Substitutions in a nanobody against a Hahella protein

The target was the protein required for attachment to host cells from Hahella, or possibly one domain of it.

Target sequence: MTTWVLAADTTHARLFSCDTPKGALQELETLTHPINRLMEQKIVSDRNGGMMNGSGNHSYGEADRKKHEEVERFAKRVNERLNEGLNKKQYDKLYILSEPTFLGVLRRQMNSNVRHCVAAEVDKNLTVHPVKDIRGHLPDYL

Starting nanobody, numbered sequentially along the chain: QVQLQESGGGLVQPGGSLRLSCAASGTSYTISEMGWYRQAPGKERELVASITVYGGPNYAESVEGRFTISRDNVKNTLYLQMNSLKPEDTAMYYCRDEFYGSWGQGTQVTVSS

Predicted complex (target, then binder):
């Protein structure tokens, strides 16, 4: 039995495996939402300037819609990776630790085969934590 | 940690029905697999039924077709509908949160004529 652990938020998804029930997590890969430097600089600039902008509601509405679309796209990539791993029989059990908004999107998109493997969902953002801390948020016996 | 409290046990005649409830409190940030277990006097605690995060049930052979496990994730409550009860179903029934490994205090079910 192999357990997978996903620690995710709207921009990063870290995937881990554990081959023994009491074992340590081994990091498999990290999926990153593609934000280039120019887009990242623009987002930071818009946040600072957008709060001072007199047309803020319309500007915030467009930015919010685009942000939701990017979150949906990233969640789709993460769910596709979970489904691929299951189809390749790389895990039998899955734990999901995710930022609450992203967890909701993942849950909505998840197919039934992956759903059957989910042992728990924890709505905490642990993506920036060391692997040892992530392991500590999971049961002793996986 | 999560705190679990069972209710709904009692004395019932063979062929009767009971509905057990297990209320969970303490934290709402985790949704996990849960189970009903039972322990008859002098026997080991055994799994009766379990249910996944998304509602997929599993049953022990001895209760399949007679018992139904369900959950309400909004109320954080686990249920066990027990129909066609037999004297062999007499036991203390416990709910368990499989993520935290926590047990409730138990509720007694007694099936006798």
């Amino acid at each position: 039995m192999t357990t997978w652990v996903l620690a995710a938020d709207t921009t990063h998804a870290r995937l881990f495996s554990c081959d023994t029930p009491k074992g340590a997590l081994q990091e498999l890969e990290t999926l990153t939402h593609p934000i280039n430097r120019l887009m990242e600089q623009k987002i930071v600039s818009d946040r600072n300037g957008g709060m001072m902008n007199g047309s803020g509601n319309h500007s915030y509405g467009e930015a919010d819609r685009k942000k939701h679309e990017e979150v949906e796209r990233f969640a789709k990539r993460v769910n596709e990776r979970l489904n691929e791993g299951l189809n390749k029989k790389q895990y039998d059990k899955l734990y999901i630790l995710s930022e609450p908004t992203f967890l909701g999107v993942l849950r909505r998109q998840m197919n039934s085969n992956v759903r059957h493997c989910v042992a728990a969902e924890v709505d905490k953002n642990l993506t920036v934590h060391p692997v040892k801390d992530i392991r500590g948020h999971l049961p002793d016996y996986l | 940690q999560v705190q679990l409290q069972e209710s709904g046990g009692g004395l019932v005649q063979p062929g009767g029905s009971l509905r057990l409830s297990c209320a969970a409190s303490g934290t709402s940030y985790t949704i996990s697999e849960m189970g009903w277990y039972r322990q008859a006097p002098g026997k080991e605690r055994e799994l009766v039924a379990s249910i996944t995060v998304y509602g997929g049930p599993n049953y022990a052979e001895s209760v399949e077709g007679r018992f139904t496990i369900s959950r309400d994730n909004v109320k954080n409550t686990l249920y066990l509908q027990m129909n066609s009860l037999k004297p062999e179903d007499t036991a203390m029934y416990y709910c368990r949160d499989e993520f935290y490994g926590s047990w409730g205090q138990g509720t007694q079910v007694t099936v006798s004529s």

All structures and binding effects described here came from computational prediction, not from laboratory measurement.

The first variant was I31P/Y54T. The nanobody's I31, in CDR1, made a main-chain hydrogen bond with target E121, while its Y54, in CDR2, lay against R107, R115, V118 and E121 and hydrogen-bonded to E121. In silico, affinity fell far below that of the starting design, which remained the incumbent, or best design so far. No reliable binding pose emerged. Proline lacks an amide hydrogen for strand pairing and threonine lacks tyrosine's reach, so either could have been responsible.

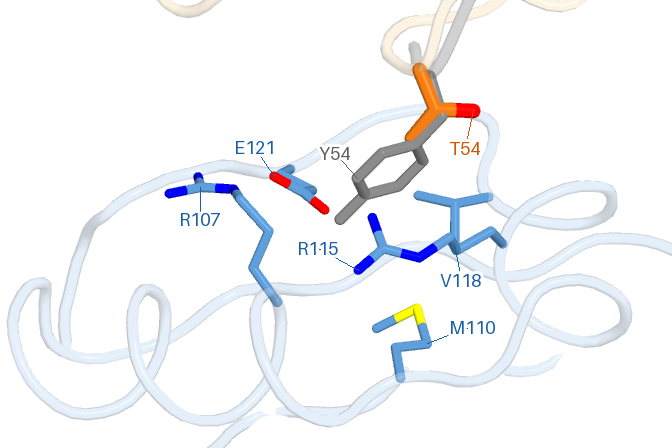
Y54T overlaid on the earlier pose near target R107, R115, V118 and E121, with the old side chain gray, the new one orange and target residues blue. In every panel, a dashed line is a polar contact in that particular model; the description keeps to bonds found in a majority of the models.

Y54K/F99W changed the same tyrosine along with F99 in CDR3, which sat against a largely nonpolar target patch of Y95, A120, V122, L138 and P139. This binder was predicted to be a much weaker hit than the incumbent, and it could not be placed with confidence. Lysine would bring positive charge toward the target's arginines, and tryptophan might overfill the patch, but their effects could not be separated.

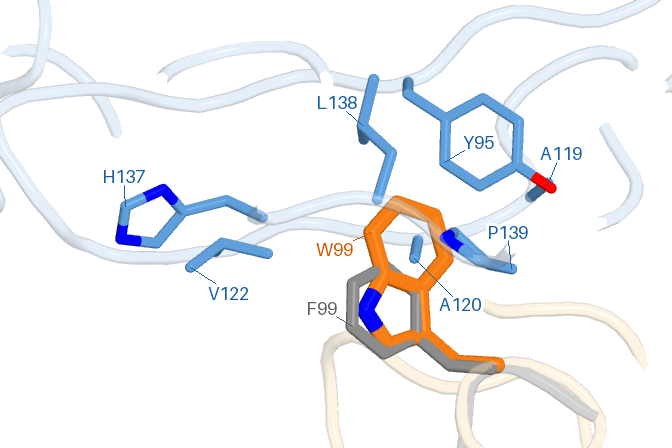
F99W overlaid on the earlier pose among target Y95, A120, V122, L138 and P139.

Y54E replaced only the tyrosine that spanned target R107, R115, V118 and E121. The prediction classed it as strongly affinity-reducing, with no dependable pose. Although glutamate might seem a good partner for arginines, it gives up the ring's broad surface and could be repelled by E121.

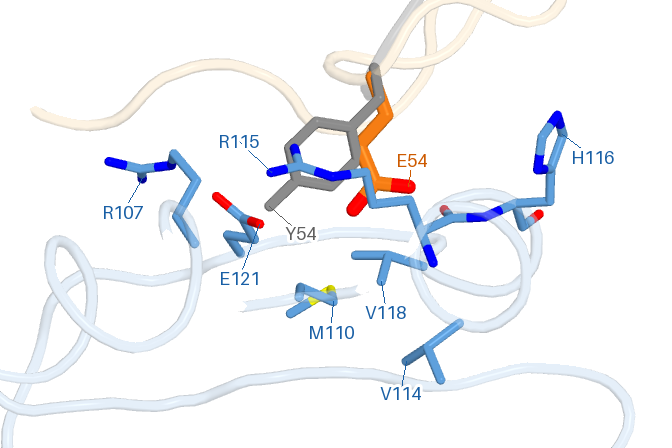
Y54E overlaid on the earlier pose beside target R107, R115, V118 and E121.

F99Y added a hydroxyl to the ring resting on the target's Y95, A120, V122, L138 and P139. Compared with the incumbent, it showed a large loss of predicted affinity, and the binding mode became uncertain. The hydroxyl may have found neither room nor a hydrogen-bonding partner.

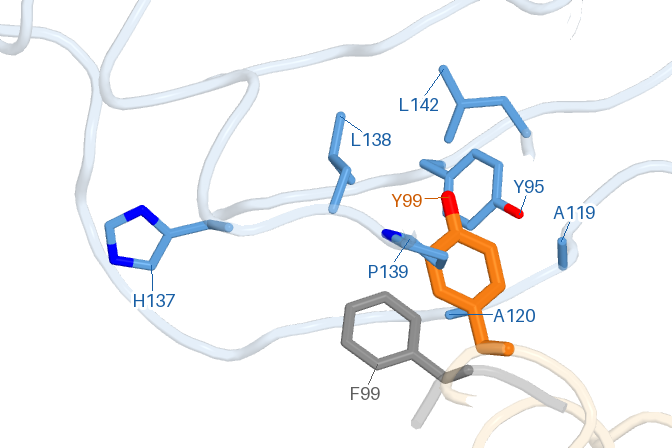
F99Y overlaid on the earlier pose near target Y95, A120, L138 and P139.

Y29F/S32R altered CDR1. Y29 had leaned on target V122 and K124 while its backbone bonded to that of D123, and S32 had touched A120. With this pair introduced, modelled binding was greatly weakened and no credible complex formed. Arginine may have been too bulky beside A120, though an effect of removing the tyrosine hydroxyl could not be excluded.

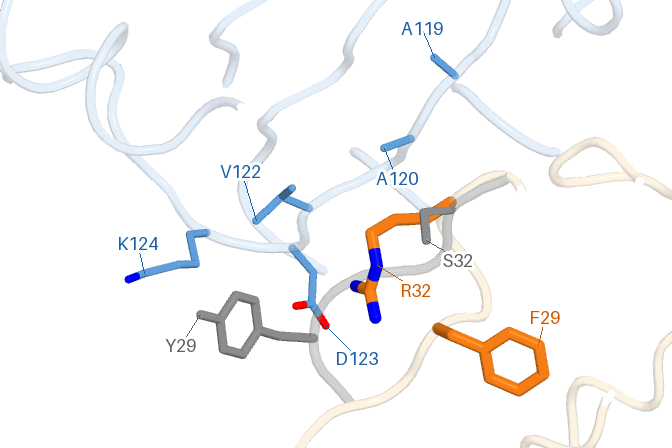
Y29F/S32R overlaid on the earlier pose along target A120, V122, D123 and K124.

Y54F/F99T removed the hydroxyl from the tyrosine bonded to target E121 and the ring from the residue covering the Y95 patch. The computed verdict was a severely impaired binder, again without a trustworthy pose. Losing the hydrogen bond, the nonpolar cover or both could account for it.

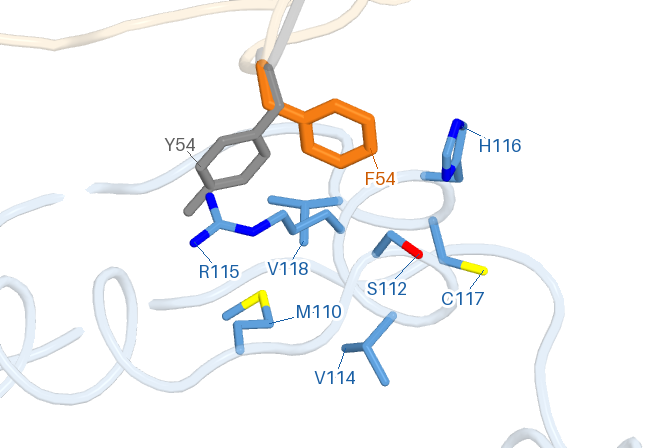
Y54F overlaid on the earlier pose near target R115, H116 and V118.

Y29S shortened the CDR1 side chain that lay on target V122 and K124. In silico, affinity improved, and this variant became the incumbent. Serine gave up those contacts but kept the main-chain hydrogen bond with D123. The ring was evidently dispensable, and a smaller residue may have let the backbone settle more easily against the target strand.

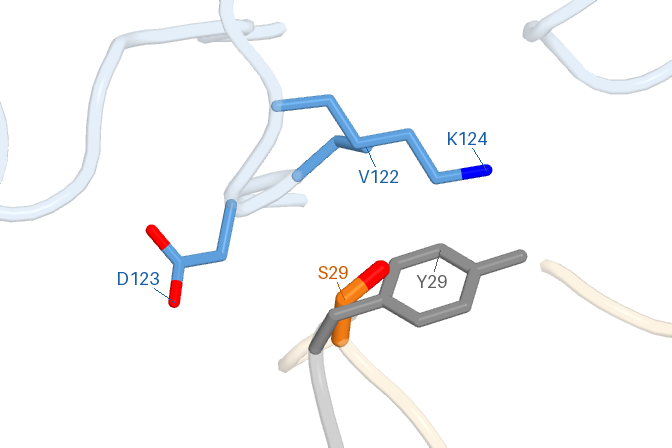
Y29S beside target V122, D123 and K124.

S32V, made on the Y29S design, changed the serine touching target A120. It was a far weaker predicted hit than the incumbent and had no convincing pose. Together with the earlier variant containing S32R, this suggested that the position has little room or depends on serine's polarity.

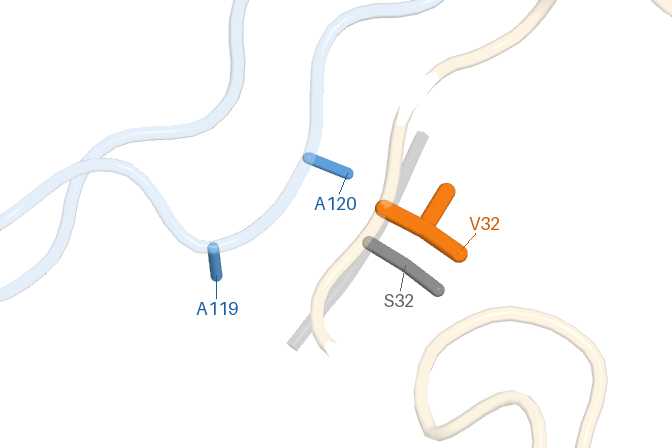
S32V next to target A119 and A120.

G56I put a side chain on a CDR2 glycine that only grazed target H116. It was classed as affinity-reducing in the prediction. The isoleucine did rest against H116, and the binder's V53 gained contact with E121. However, binder T52 lost both its packing against H116 and its hydrogen bond to that residue's backbone, and E33 lost its packing on A119. The added bulk probably displaced neighbours whose contacts were worth more.

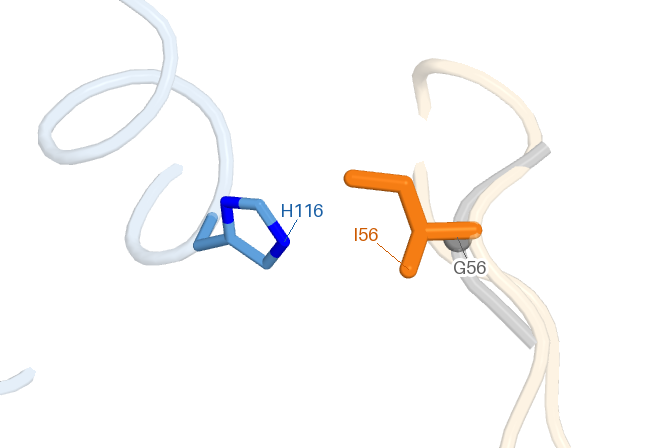
G56I at target H116, with the old binder overlaid on the new pose.

T52V/G56F changed that glycine together with T52, which bonded to the backbone of target H116 and nestled against H116 and V118. Relative to the incumbent, predicted affinity dropped steeply, and no pose could be trusted. Valine has threonine's shape without its hydrogen-bonding hydroxyl, and phenylalanine could crowd the loop as isoleucine seemed to. Either might have sufficed.

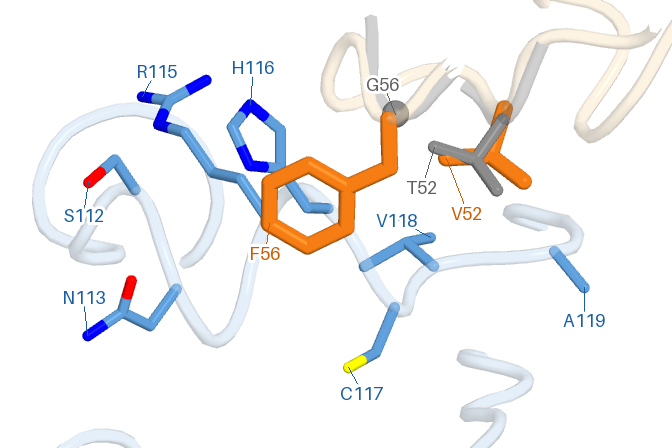
T52V/G56F overlaid on the earlier pose near target R115, H116 and V118.

S29M lengthened the residue whose only contact was its backbone bond with target D123. On its introduction, computed binding weakened sharply. That bond survived, but methionine added no contacts, and over in CDR2, T52 lost its hydrogen bond and packing with H116. A longer side chain at this end may have shifted the whole nanobody, although the local contacts did not show how.

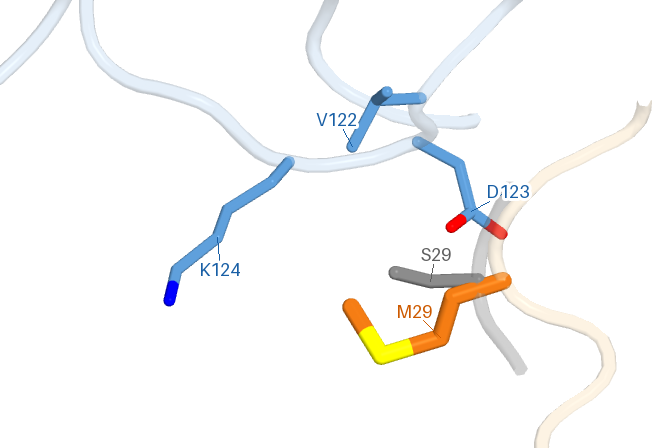
S29M beside target V122, D123 and K124.

I31R placed a charge on the residue paired through its backbone with target E121. The predicted verdict was an improved binder, and Y29S/I31R became the incumbent. The main-chain bond persisted, but the arginine sat close to the like-charged target R107, and the binder's S32 lost contact with A120. These contacts did not explain the gain. Long-range attraction to E121 was possible, but no salt bridge appeared.

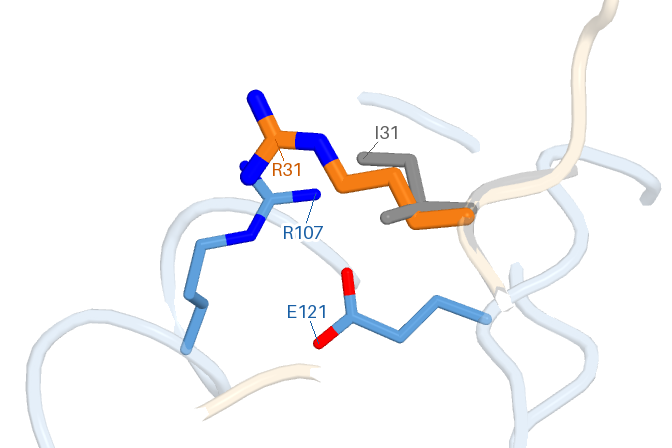
I31R near target R107 and E121.

S29R/Y54W changed the serine paired with target D123 and the tyrosine that, in this incumbent, hydrogen-bonded to both R107 and E121. In silico, affinity declined. R29 kept the main-chain bond and added packing and a further hydrogen bond at D123. W54 still lay against R107, R115 and E121 and bonded to E121, but lost the R107 bond and the V118 contact. A poorer fit of tryptophan was plausible, though a long side chain at 29 was also suspect.

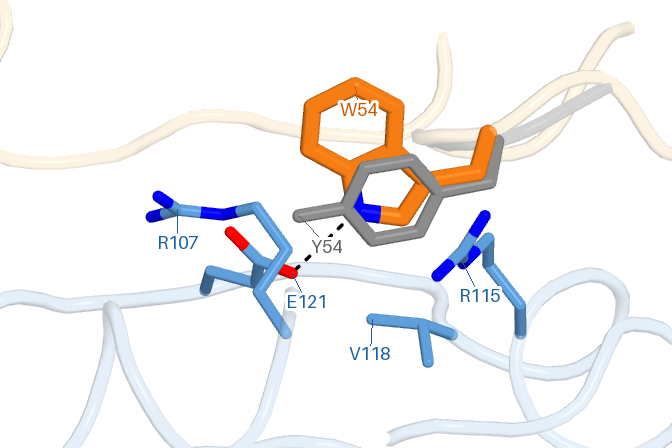
Y54W among target R107, R115, V118 and E121.

S29T/E33G altered residues whose backbones bonded to target D123 and A119, respectively, with E33 also resting against A119. The variant was predicted to be a weaker hit than the incumbent. Both main-chain bonds remained, but glycine lost the packing on A119. That loss, glycine's flexibility or threonine's branching could have been the cause.

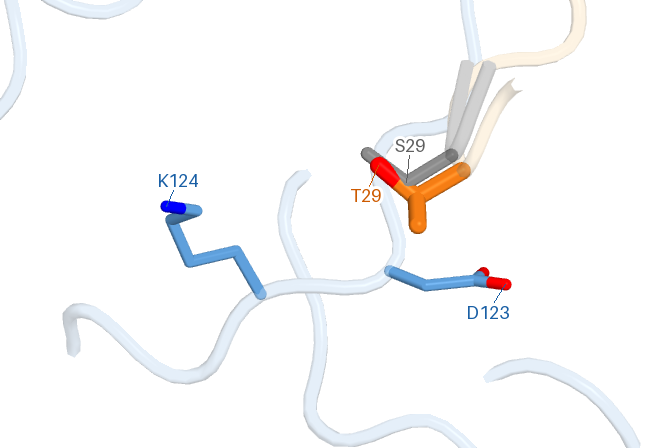
S29T beside target D123 and K124.

T30V/E33M changed the CDR1 threonine touching target V122 and the glutamate lying on A119. The prediction classed the pair as affinity-enhancing, and it joined Y29S/I31R in the incumbent. V30 still met V122, and M33 kept both the backbone bond and the packing with A119. With the partners unchanged, the benefit probably came from setting nonpolar side chains against nonpolar ones, which costs less in shed water. Neither substitution could be credited alone.

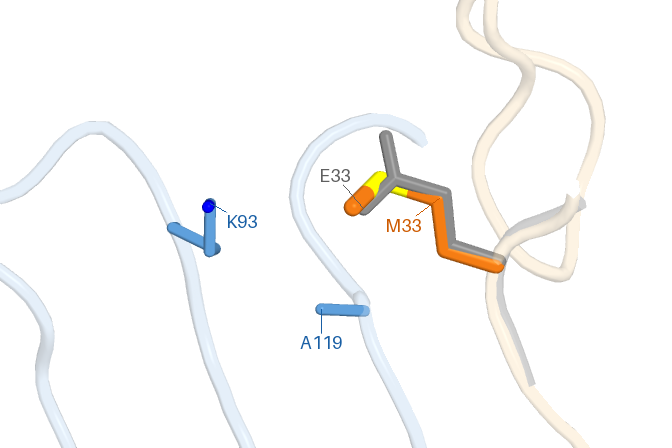
E33M near target K93 and A119.

V53K replaced a CDR2 valine that made a main-chain hydrogen bond with target V118 and fitted against V118 and A120. Compared with the incumbent, it showed a large loss of expected affinity and found no reliable pose. A long, charged side chain was presumably hard to accommodate on this small nonpolar surface.

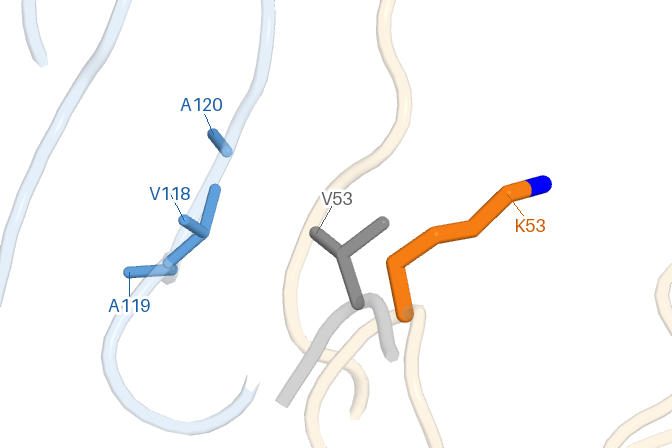
V53K beside target V118, A119 and A120.

F99E put an acid in place of the ring on target Y95, A120, V122, L138 and P139. With it introduced, predicted binding was weakened. E99 formed a salt bridge with K93 and a hydrogen bond with Y95, and touched Y95 and A119, but left the rest of the patch. Elsewhere, binder R31 formed a salt bridge with E121, V53 reached E121, and Y100 bonded to the backbone of H137, while M33 lost its packing on A119 and T52 lost hold of H116. The new polar interactions apparently did not repay the lost contacts.

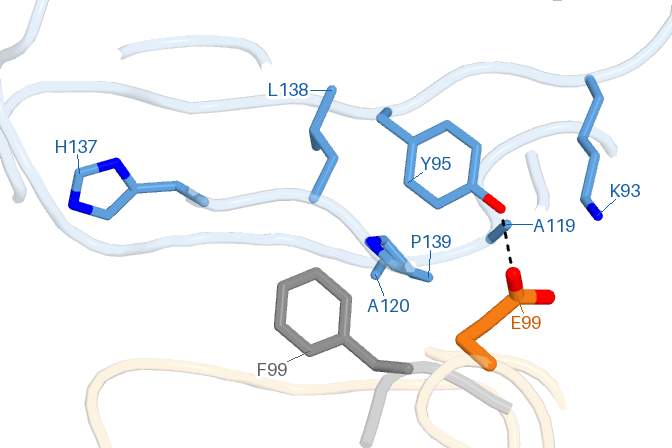
F99E among target K93, Y95, A119, L138 and P139.

The best design overall was therefore Y29S/T30V/I31R/E33M, with all its changes in CDR1. It was predicted to bind far better than the starting nanobody, through a confidently modelled interface.

Final sequence: QVQLQESGGGLVQPGGSLRLSCAASGTSSVRSMMGWYRQAPGKERELVASITVYGGPNYAESVEGRFTISRDNVKNTLYLQMNSLKPEDTAMYYCRDEFYGSWGQGTQVTVSS

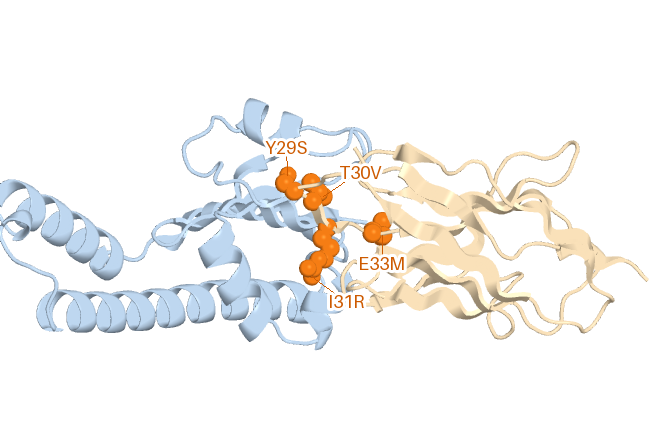
The final complex, with the target pale blue, the nanobody pale orange and the side chains that differ from the start as orange spheres.

The predictions favor a binder that follows the target's V118 to D123 stretch backbone to backbone, with binder positions 29, 31, 33 and 53 bonding to D123, E121, A119 and V118, respectively. Along CDR1 they favor a small serine at 29, arginine over isoleucine at 31 for reasons that remained unclear, and nonpolar valine and methionine, tested together, at 30 and 33. Serine is best retained at 32.

In CDR2 the predictions favor T52 for its bond to the H116 backbone, a compact nonpolar V53, glycine at 56, and tyrosine at 54, whose ring and hydroxyl together engage R107, R115, V118 and E121. In CDR3 they favor phenylalanine at 99 over the patch around Y95, V122 and L138. They argue against added bulk at 29, 32 and 56, charge at 53, 54 and 99, and even a hydroxyl on F99. Proline within the paired backbone is also best avoided, though it was never tested alone. Extra contacts did not help predicted binding when established ones, particularly those between T52 and H116, were lost in exchange.